Designing a minibinder for a CobB/CobQ-like glutamine amidotransferase domain

The target, a CobB/CobQ-like glutamine amidotransferase domain-containing protein from Eubacteriales: MKLLHLYYDLMNLYGEYANMAVLVSRLKGQGLEITVDRKTLGDAFDCSQYDFIYLGAGMESSQKAALSDLLPHRGELASAIGQGSVLLFTGNAFELLGSSITNASGREYPALGFSKFTVQETDTRITGDVICQCAQIKEPVVGFVNKCTLIKGIEAPLFTVSMGPGNQAGDPREGLCLGNVFGTHLTGPILVKNPSFLDYITNLLGKRQQPQFELSPMDNPHPLRAYEITLQELTKRRDGV

The starting binder, 73 residues long: DDDEEIFENALREIRNIVSEFRREVRENPDLSDREFKRLYKIFIHNLVNVLVIARVFGIDPERILREIRREMR

Computed backbone of the complex, before any changes:
Amino acid sequence: MKLLHLYYDLMNLYGEYANMAVLVSRLKGQGLEITVDRKTLGDAFDCSQYDFIYLGAGMESSQKAALSDLLPHRGELASAIGQGSVLLFTGNAFELLGSSITNASGREYPALGFSKFTVQETDTRITGDVICQCAQIKEPVVGFVNKCTLIKGIEAPLFTVSMGPGNQAGDPREGLCLGNVFGTHLTGPILVKNPSFLDYITNLLGKRQQPQFELSPMDNPHPLRAYEITLQELTKRRDGV
Amino acid sequence: DDDEEIFENALREIRNIVSEFRREVRENPDLSDREFKRLYKIFIHNLVNVLVIARVFGIDPERILREIRREMR
């Protein structure tokens, strides 16, 4: 099984590297053979060779540099998506999956165009803890949003928020889920903070390699305990207790 | 090994978090108490994430706390 960590050096704010690291640890714990390639500006790579492709959050200038370098690889990404590869783009990497990003000065950057949504950068920073739900996971998902952007025209949201900011003001929808393509502003890192979402992604990848794959229970107690404490605290805050 | 790489990433992240917080405070001398509390909450949240990540990978949290204290000096 081959995993790709794109722009691992530029797009690595707020512990985002740990999404790849915890997934690798979880997959290896299932007895799966894992190869991880890390690729960045100036590297040669072919996205169509990978079962999983991860891109994390970075500064706005790093995001634009990564986008410029990644656009020539769009065809390979489309091939990977068509082959059923799993994509996870977190933080402002999620924004690259849409059609365009418009900065505060009105400059427009064409994006990957796998979804029709558009991104508007603003001067207002939006921060907050999030509780949300998605159709694929029974347990609530928790995370943190720290962004200056609004997402407009989302067609297939990943989450419905019950506390915290969604894609735009007053919108309970958050993120993107198109088949195996996942985008979200939720950081934290999201796979570290949410054992159930980690297990969902692990199961998708396991079944790609072996249709009869069955996920074994996690034997590390720390992620589950951290999740339970976080969920309990955020639920109290949401409910006014 | 993988543990040492996670620790080196944690060190880099601590430096970035502290540097960003100091920059935000320095560049905004007229911050209200509410605005400062919001920046401080984000700062603490990010440091706690470093500890949670380290703990998930079996790194002694006292190593991380020592490095946080060193960077905060």

The site combines helices, strands and loops. The binder's first helix lies along the target's Tyr14 and Tyr17 and reaches its Arg38. The second runs from the target's Thr127 and Phe144 past Lys193 to Ala21, Val22 and His222. All structures and binding changes here are computed predictions, not experimental observations. Each candidate is made from, and compared with, the best so far, called the working design.

1. What happens on mutating isoleucine 6 to tyrosine, isoleucine 53 to methionine and phenylalanine 57 to tyrosine? Ile6 grazes the target's Tyr17 and Ala21, Ile53 sits among its Gly15, Tyr17, Ala18, Pro189 and Val192, and Phe57 rests on its Ala21 and Val22. The candidate is a far poorer predicted binder, with no reliable placement. Crowding of this largely nonpolar patch is plausible, but no single mutation can be blamed.

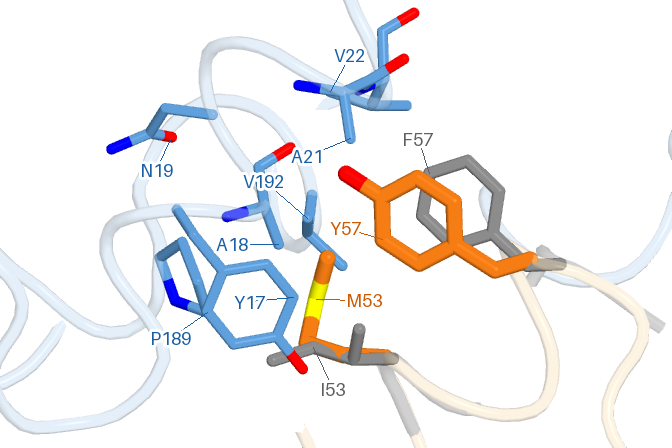
Isoleucine 53 to methionine and phenylalanine 57 to tyrosine, overlaid on the earlier pose near the target's Ala18, Ala21 and Val22, with old side chains gray, new ones orange and target residues blue. Here and below, any dashes link polar atoms that lie close in one sampled model; the description keeps to bonds found in a majority of the models.

2. Ile42, in the second helix, packs against the target's Thr127. How does isoleucine 42 to arginine fare? It is expected to reduce affinity, and the binding position becomes uncertain. A long, positive side chain may fit poorly here, close to the target's Arg125.

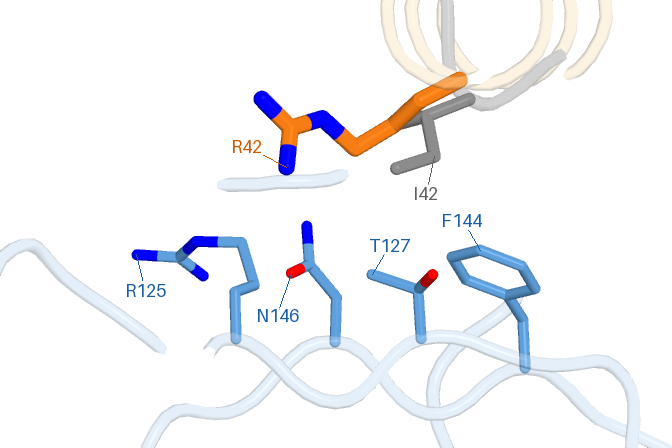
Isoleucine 42 to arginine, with the target's Arg125, Thr127 and Phe144.

3. Gly58, in the loop after the second helix, makes no lasting target contact. What does glycine 58 to glutamine do? The predicted effect is positive, and this becomes the working design. Gln58 brushes the target's Asn220 and His222, perhaps adding a little polar contact where glycine has no side chain to offer.

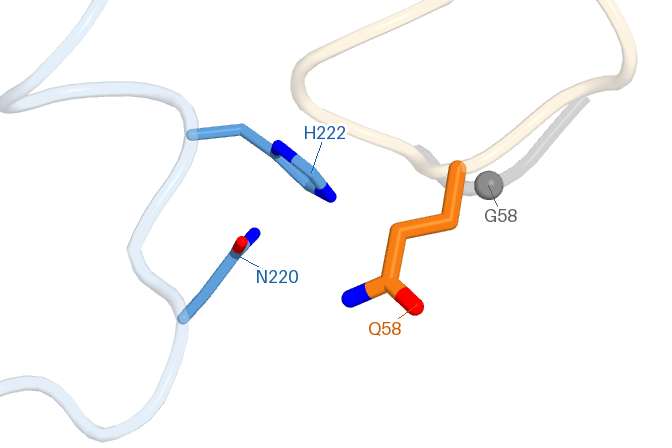
Glycine 58 to glutamine, with the target's Asn220 and His222.

4. Glu5, in the first helix, forms a salt bridge with the target's Arg38. What follows from glutamate 5 to lysine? The mutation is expected to hurt binding. Lys5 puts a positive charge beside that arginine, presumably trading attraction for repulsion.

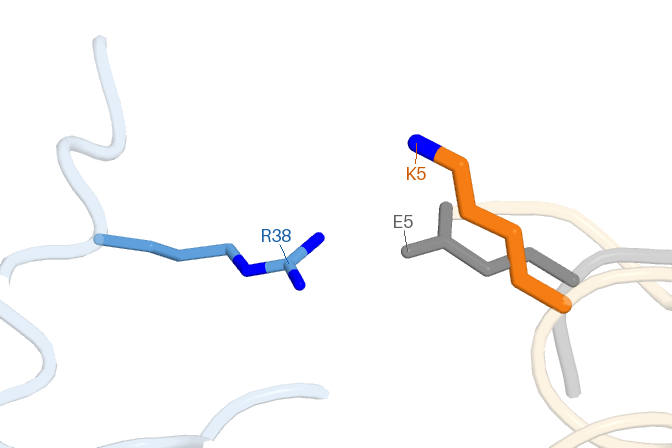
Glutamate 5 to lysine, with the target's Arg38.

5. In the first helix, Ala10 just reaches the target's Tyr17, while Asn16 has no consistent partner. What about alanine 10 to leucine with asparagine 16 to glycine? The pair is expected to enhance affinity and is carried forward. Neither residue gains a contact. The binder's Asn49 now leans on the target's Gly188, while Glu13 loses its hydrogen bond to the target's Tyr14 backbone and Ile53 leaves the target's Tyr17. These shifts do not clearly explain the gain.

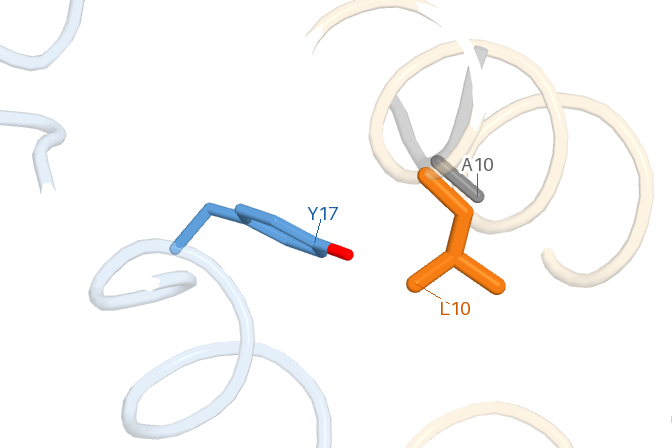
Alanine 10 to leucine, with the target's Tyr17.

6. Arg55, late in the second helix, lies against the target's His222, and Gln58 skims its Asn220 and His222. How do arginine 55 to proline and glutamine 58 to leucine compare? The predicted effect is strongly negative, and no dependable pose emerges. Proline lacks the backbone hydrogen that helices rely on and may distort this one, though leucine could also contribute.

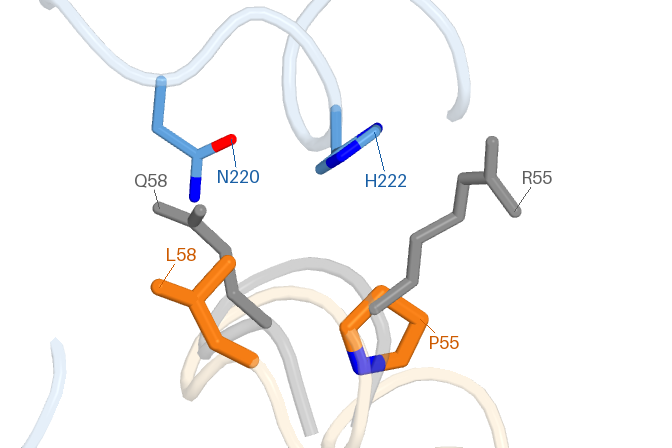
Arginine 55 to proline and glutamine 58 to leucine, with the target's Asn220 and His222.

7. Asn9, in the first helix, sits against the target's Tyr17. What comes of asparagine 9 to phenylalanine? Predicted affinity falls sharply, and the candidate cannot be placed with confidence. A broad, rigid ring may not fit beside the tyrosine.

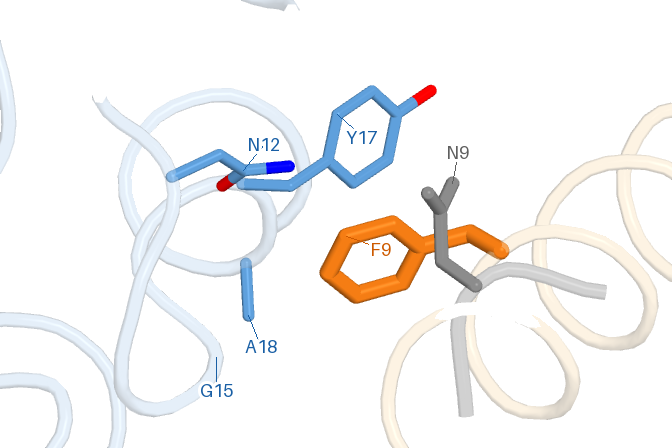
Asparagine 9 to phenylalanine, with the target's Asn12, Gly15, Tyr17 and Ala18.

8. Glu5 still pairs with the target's Arg38. What is the effect of glutamate 5 to glutamine, similar in shape but uncharged? This is a poorer predicted binder. Gln5 finds no stable partner, and the binder's Ile6 slips off the target's Tyr17. Since lysine and glutamine both fall short, the negative charge itself probably matters.

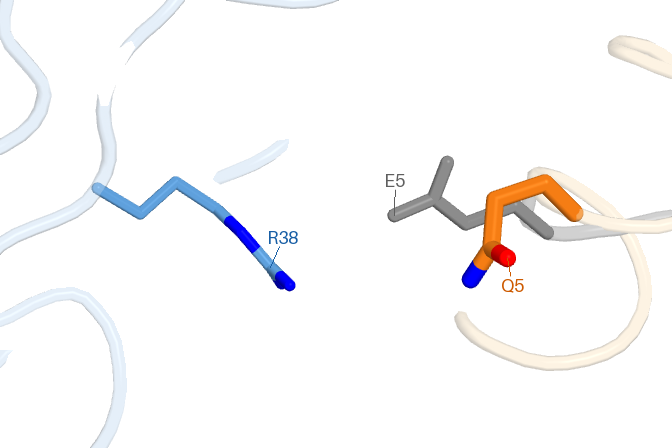
Glutamate 5 to glutamine, with the target's Arg38.

9. Glu13, midway along the first helix, now hydrogen-bonds to the backbone of the target's Gly15. What does shortening it, glutamate 13 to aspartate, do? It is expected to enhance affinity greatly and joins the working design. Asp13 keeps that bond, adds one to the target's Tyr17, and nestles against both Tyr14 and Tyr17. The binder's Gly16 backbone also bonds to the target's Tyr14, and Ile53 meets the target's Gly15. The shorter side chain probably lets the helix settle closer to this loop.

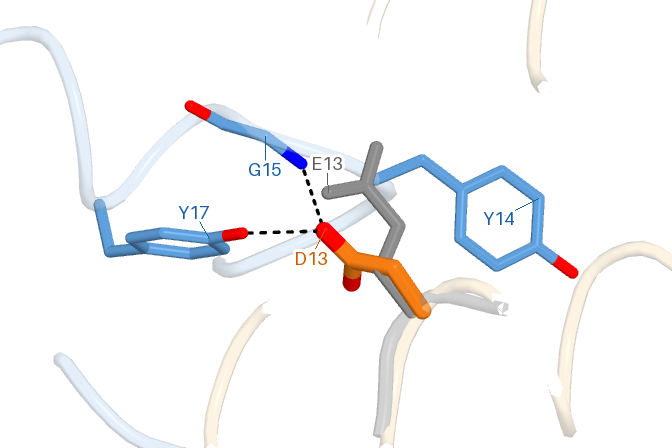
Glutamate 13 to aspartate, with the target's Tyr14, Gly15 and Tyr17.

10. The binder's Ile17 packs against the target's Tyr14, Glu20 hydrogen-bonds to that tyrosine, and His45 rests on the target's Phe144. What if we mutate isoleucine 17 to methionine, glutamate 20 to tryptophan and histidine 45 to isoleucine? Together they are expected to hurt binding badly. Met17 and Ile45 keep the same partners, but Trp20 only grazes the tyrosine, and the binder's Arg55 loses a hydrogen bond to the target's His222. The lost polar contacts may be responsible, though no mutation is isolated.

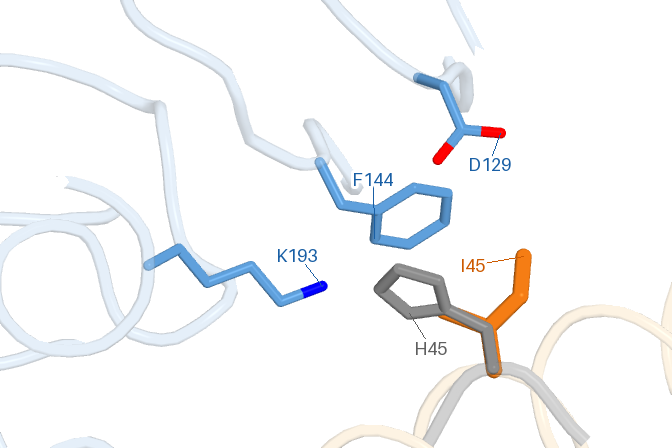
Histidine 45 to isoleucine, with the target's Asp129, Phe144 and Lys193.

11. Arg12, in the first helix, makes glancing contact with the target's Asn12. How does arginine 12 to lysine fare? Predicted affinity is essentially unchanged, so the working design stands. Lys12 has no regular partner, suggesting that the original contact contributes little.

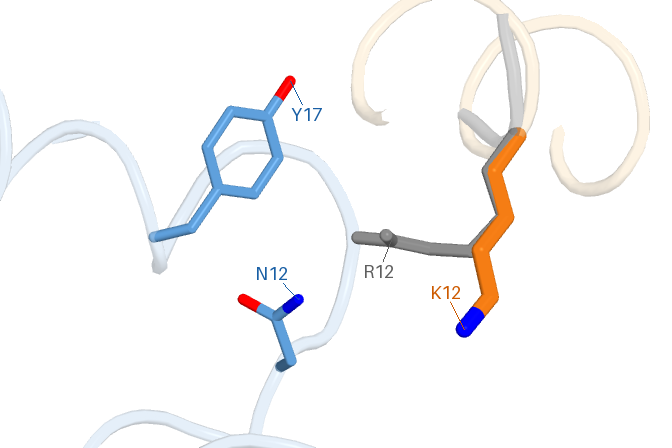
Arginine 12 to lysine, with the target's Asn12 and Tyr17.

12. Along the second helix, Ile42 touches the target's Thr127, Asn49 hydrogen-bonds to its Gly188 backbone and Lys193, and Arg55 bonds to and lies against its His222. What results from isoleucine 42 to valine, asparagine 49 to serine and arginine 55 to tyrosine? The candidate is a better predicted binder, and all three are kept. Val42 contacts the target's Thr127 and Phe144, and Ser49 preserves both hydrogen bonds. Tyr55 spreads over the target's His222, Arg225 and Ala226, with a backbone hydrogen bond to His222. The binder's own Arg38 now meets the target's Thr127 and Arg125, despite the like charge. Broader packing may explain the gain, but the credit cannot be divided.

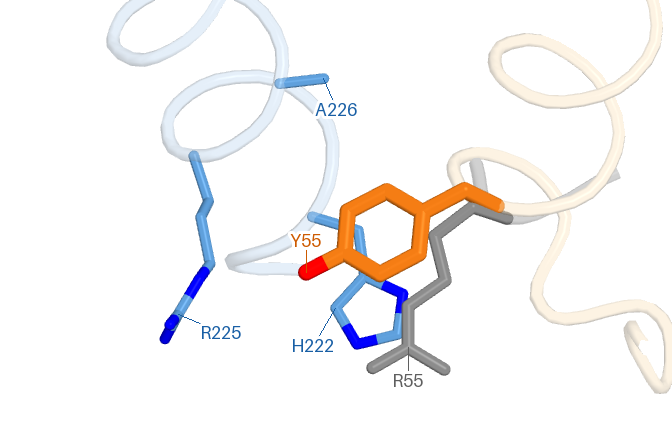
Arginine 55 to tyrosine, with the target's His222, Arg225 and Ala226.

13. Ile53 now fits against the target's Gly15, Ala18 and Pro189. What does isoleucine 53 to phenylalanine do? It is expected to reduce affinity severely. Phe53 contacts the target's Tyr17, Ala18 and Ala21 instead. The binder's Ile6 loses the target's Tyr17, and Asp13 loses its bond to the target's Gly15. The ring seems too large for the hollow and may push the first helix away.

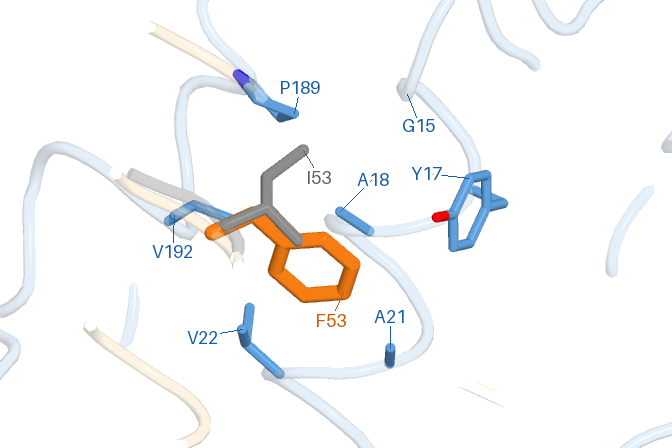
Isoleucine 53 to phenylalanine, with the target's Gly15, Tyr17, Ala18, Ala21 and Pro189.

14. Asn9 lies on the target's Tyr17, and Val52, in the second helix, on its Lys193. What about asparagine 9 to methionine with valine 52 to isoleucine? The predicted effect is neutral, and neither is kept. Both retain their partners, so the added nonpolar bulk apparently finds nothing new to grip.

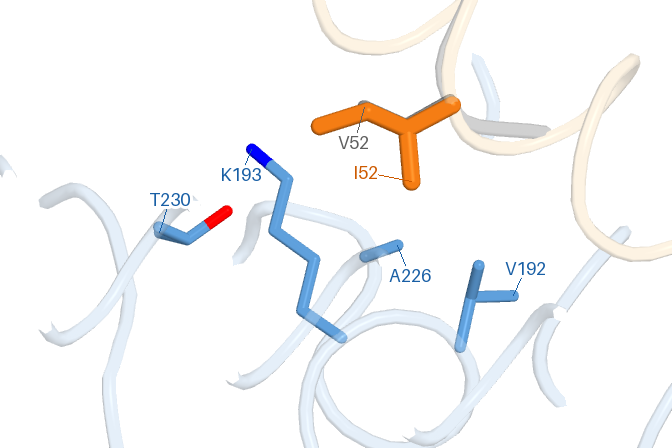
Valine 52 to isoleucine, with the target's Val192, Lys193 and Ala226.

15. Asp2, near the binder's amino terminus, only just reaches the target's Lys28. How does aspartate 2 to glutamate compare? It is expected neither to help nor to hurt, and is set aside. Glu2 does form a salt bridge with the lysine, but a pair at the interface's edge may gain little over contact with water.

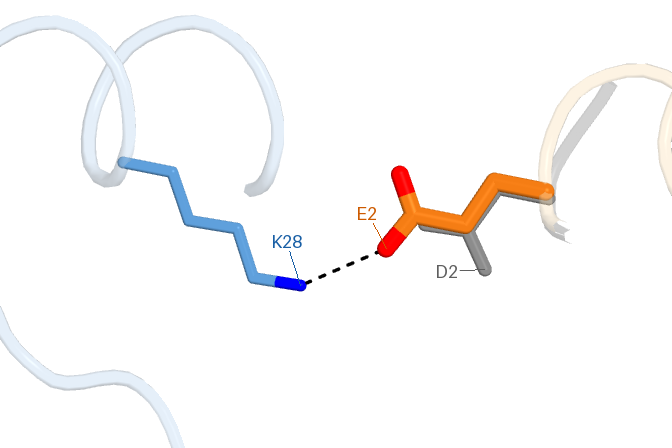
Aspartate 2 to glutamate, with the target's Lys28.

16. With Asn9 still against the target's Tyr17, what does asparagine 9 to methionine do alone? Predicted affinity stays about level, and Asn9 remains. Met9 keeps the tyrosine contact, perhaps because its flexible chain adapts where phenylalanine's ring cannot.

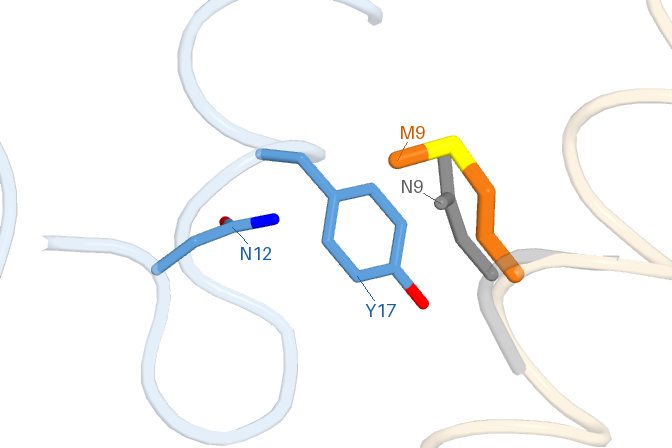
Asparagine 9 to methionine, with the target's Asn12 and Tyr17.

17. Ile6, in the first helix, packs against the target's Tyr17. What follows from isoleucine 6 to leucine? The candidate is a comparable predicted binder and is not adopted. Leu6 holds the same contact, while the binder's Asn9 gains a backbone hydrogen bond to that tyrosine and Ile53 reaches the target's Val192. Either nonpolar shape seems to serve.

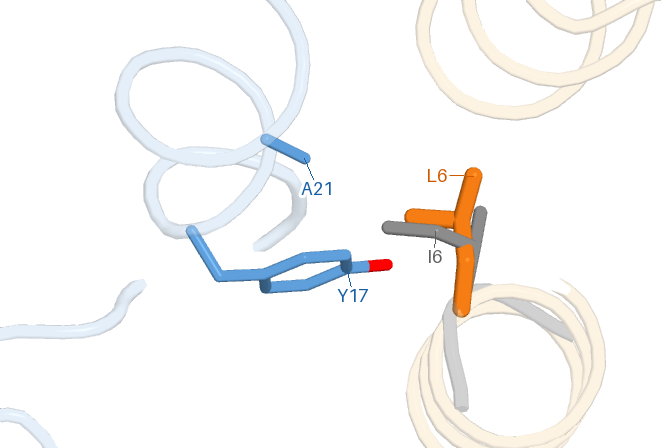
Isoleucine 6 to leucine, with the target's Tyr17 and Ala21.

18. Glu20 bonds to and rests on the target's Tyr14, Val52 touches its Lys193, and Phe57 covers its Ala21 and Val22. What is the effect of glutamate 20 to aspartate, valine 52 to isoleucine and phenylalanine 57 to leucine? Little change in affinity is expected, and the working design stays. Asp20 keeps the hydrogen bond without the packing, and Ile52 and Leu57 keep their partners. The binder's Ile53 gains the target's Val192, while Gln58 stops packing against the target's His222. Each mutation preserves the side chain's general chemistry, which probably explains the tolerance.

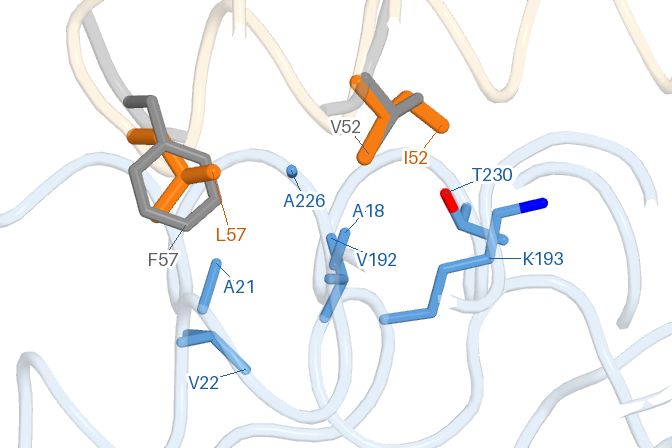
Valine 52 to isoleucine and phenylalanine 57 to leucine, with the target's Ala21, Val22 and Lys193.

The best design overall is candidate 12, which also carries the mutations of candidates 3, 5 and 9. It is a far better predicted binder than the start, with a confidently modelled interface.

Its sequence: DDDEEIFENLLRDIRGIVSEFRREVRENPDLSDREFKRLYKVFIHNLVSVLVIAYVFQIDPERILREIRREMR

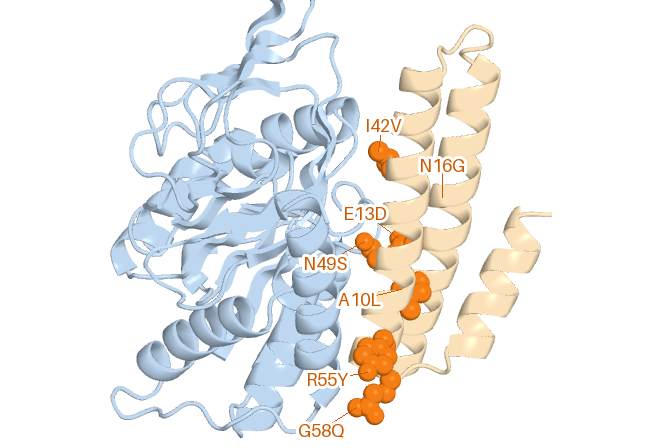
The final complex, with the target pale blue, the binder pale orange and side chains that differ from the start as orange spheres.

What does this target want? On the binder's first helix, the predictions favor a short acid, Asp13, against the target's Tyr14, Gly15 and Tyr17, and a negative charge at position 5 facing its Arg38. Binder position 6 takes isoleucine or leucine and position 9 asparagine or methionine, while position 20 keeps its bond to the target's Tyr14 with either acid. Leu10 and Gly16 are supported only as a pair.

On the second helix, the predictions favor Ile53 in the hollow by the target's Ala18 and Pro189, and a nonpolar residue at position 57 over its Ala21 and Val22. As a set, they favor a compact Val42 by the target's Thr127 and Phe144, a hydrogen-bonding Ser49 by its Gly188 and Lys193, and an aromatic Tyr55 on its His222. Just beyond, the binder's polar Gln58 suits the target's Asn220.

The predictions argue against phenylalanine at binder positions 9 and 53, arginine at 42 and loss of the acid at 5. Proline at 55 and tryptophan at 20 are suspect, though each appears only alongside other mutations.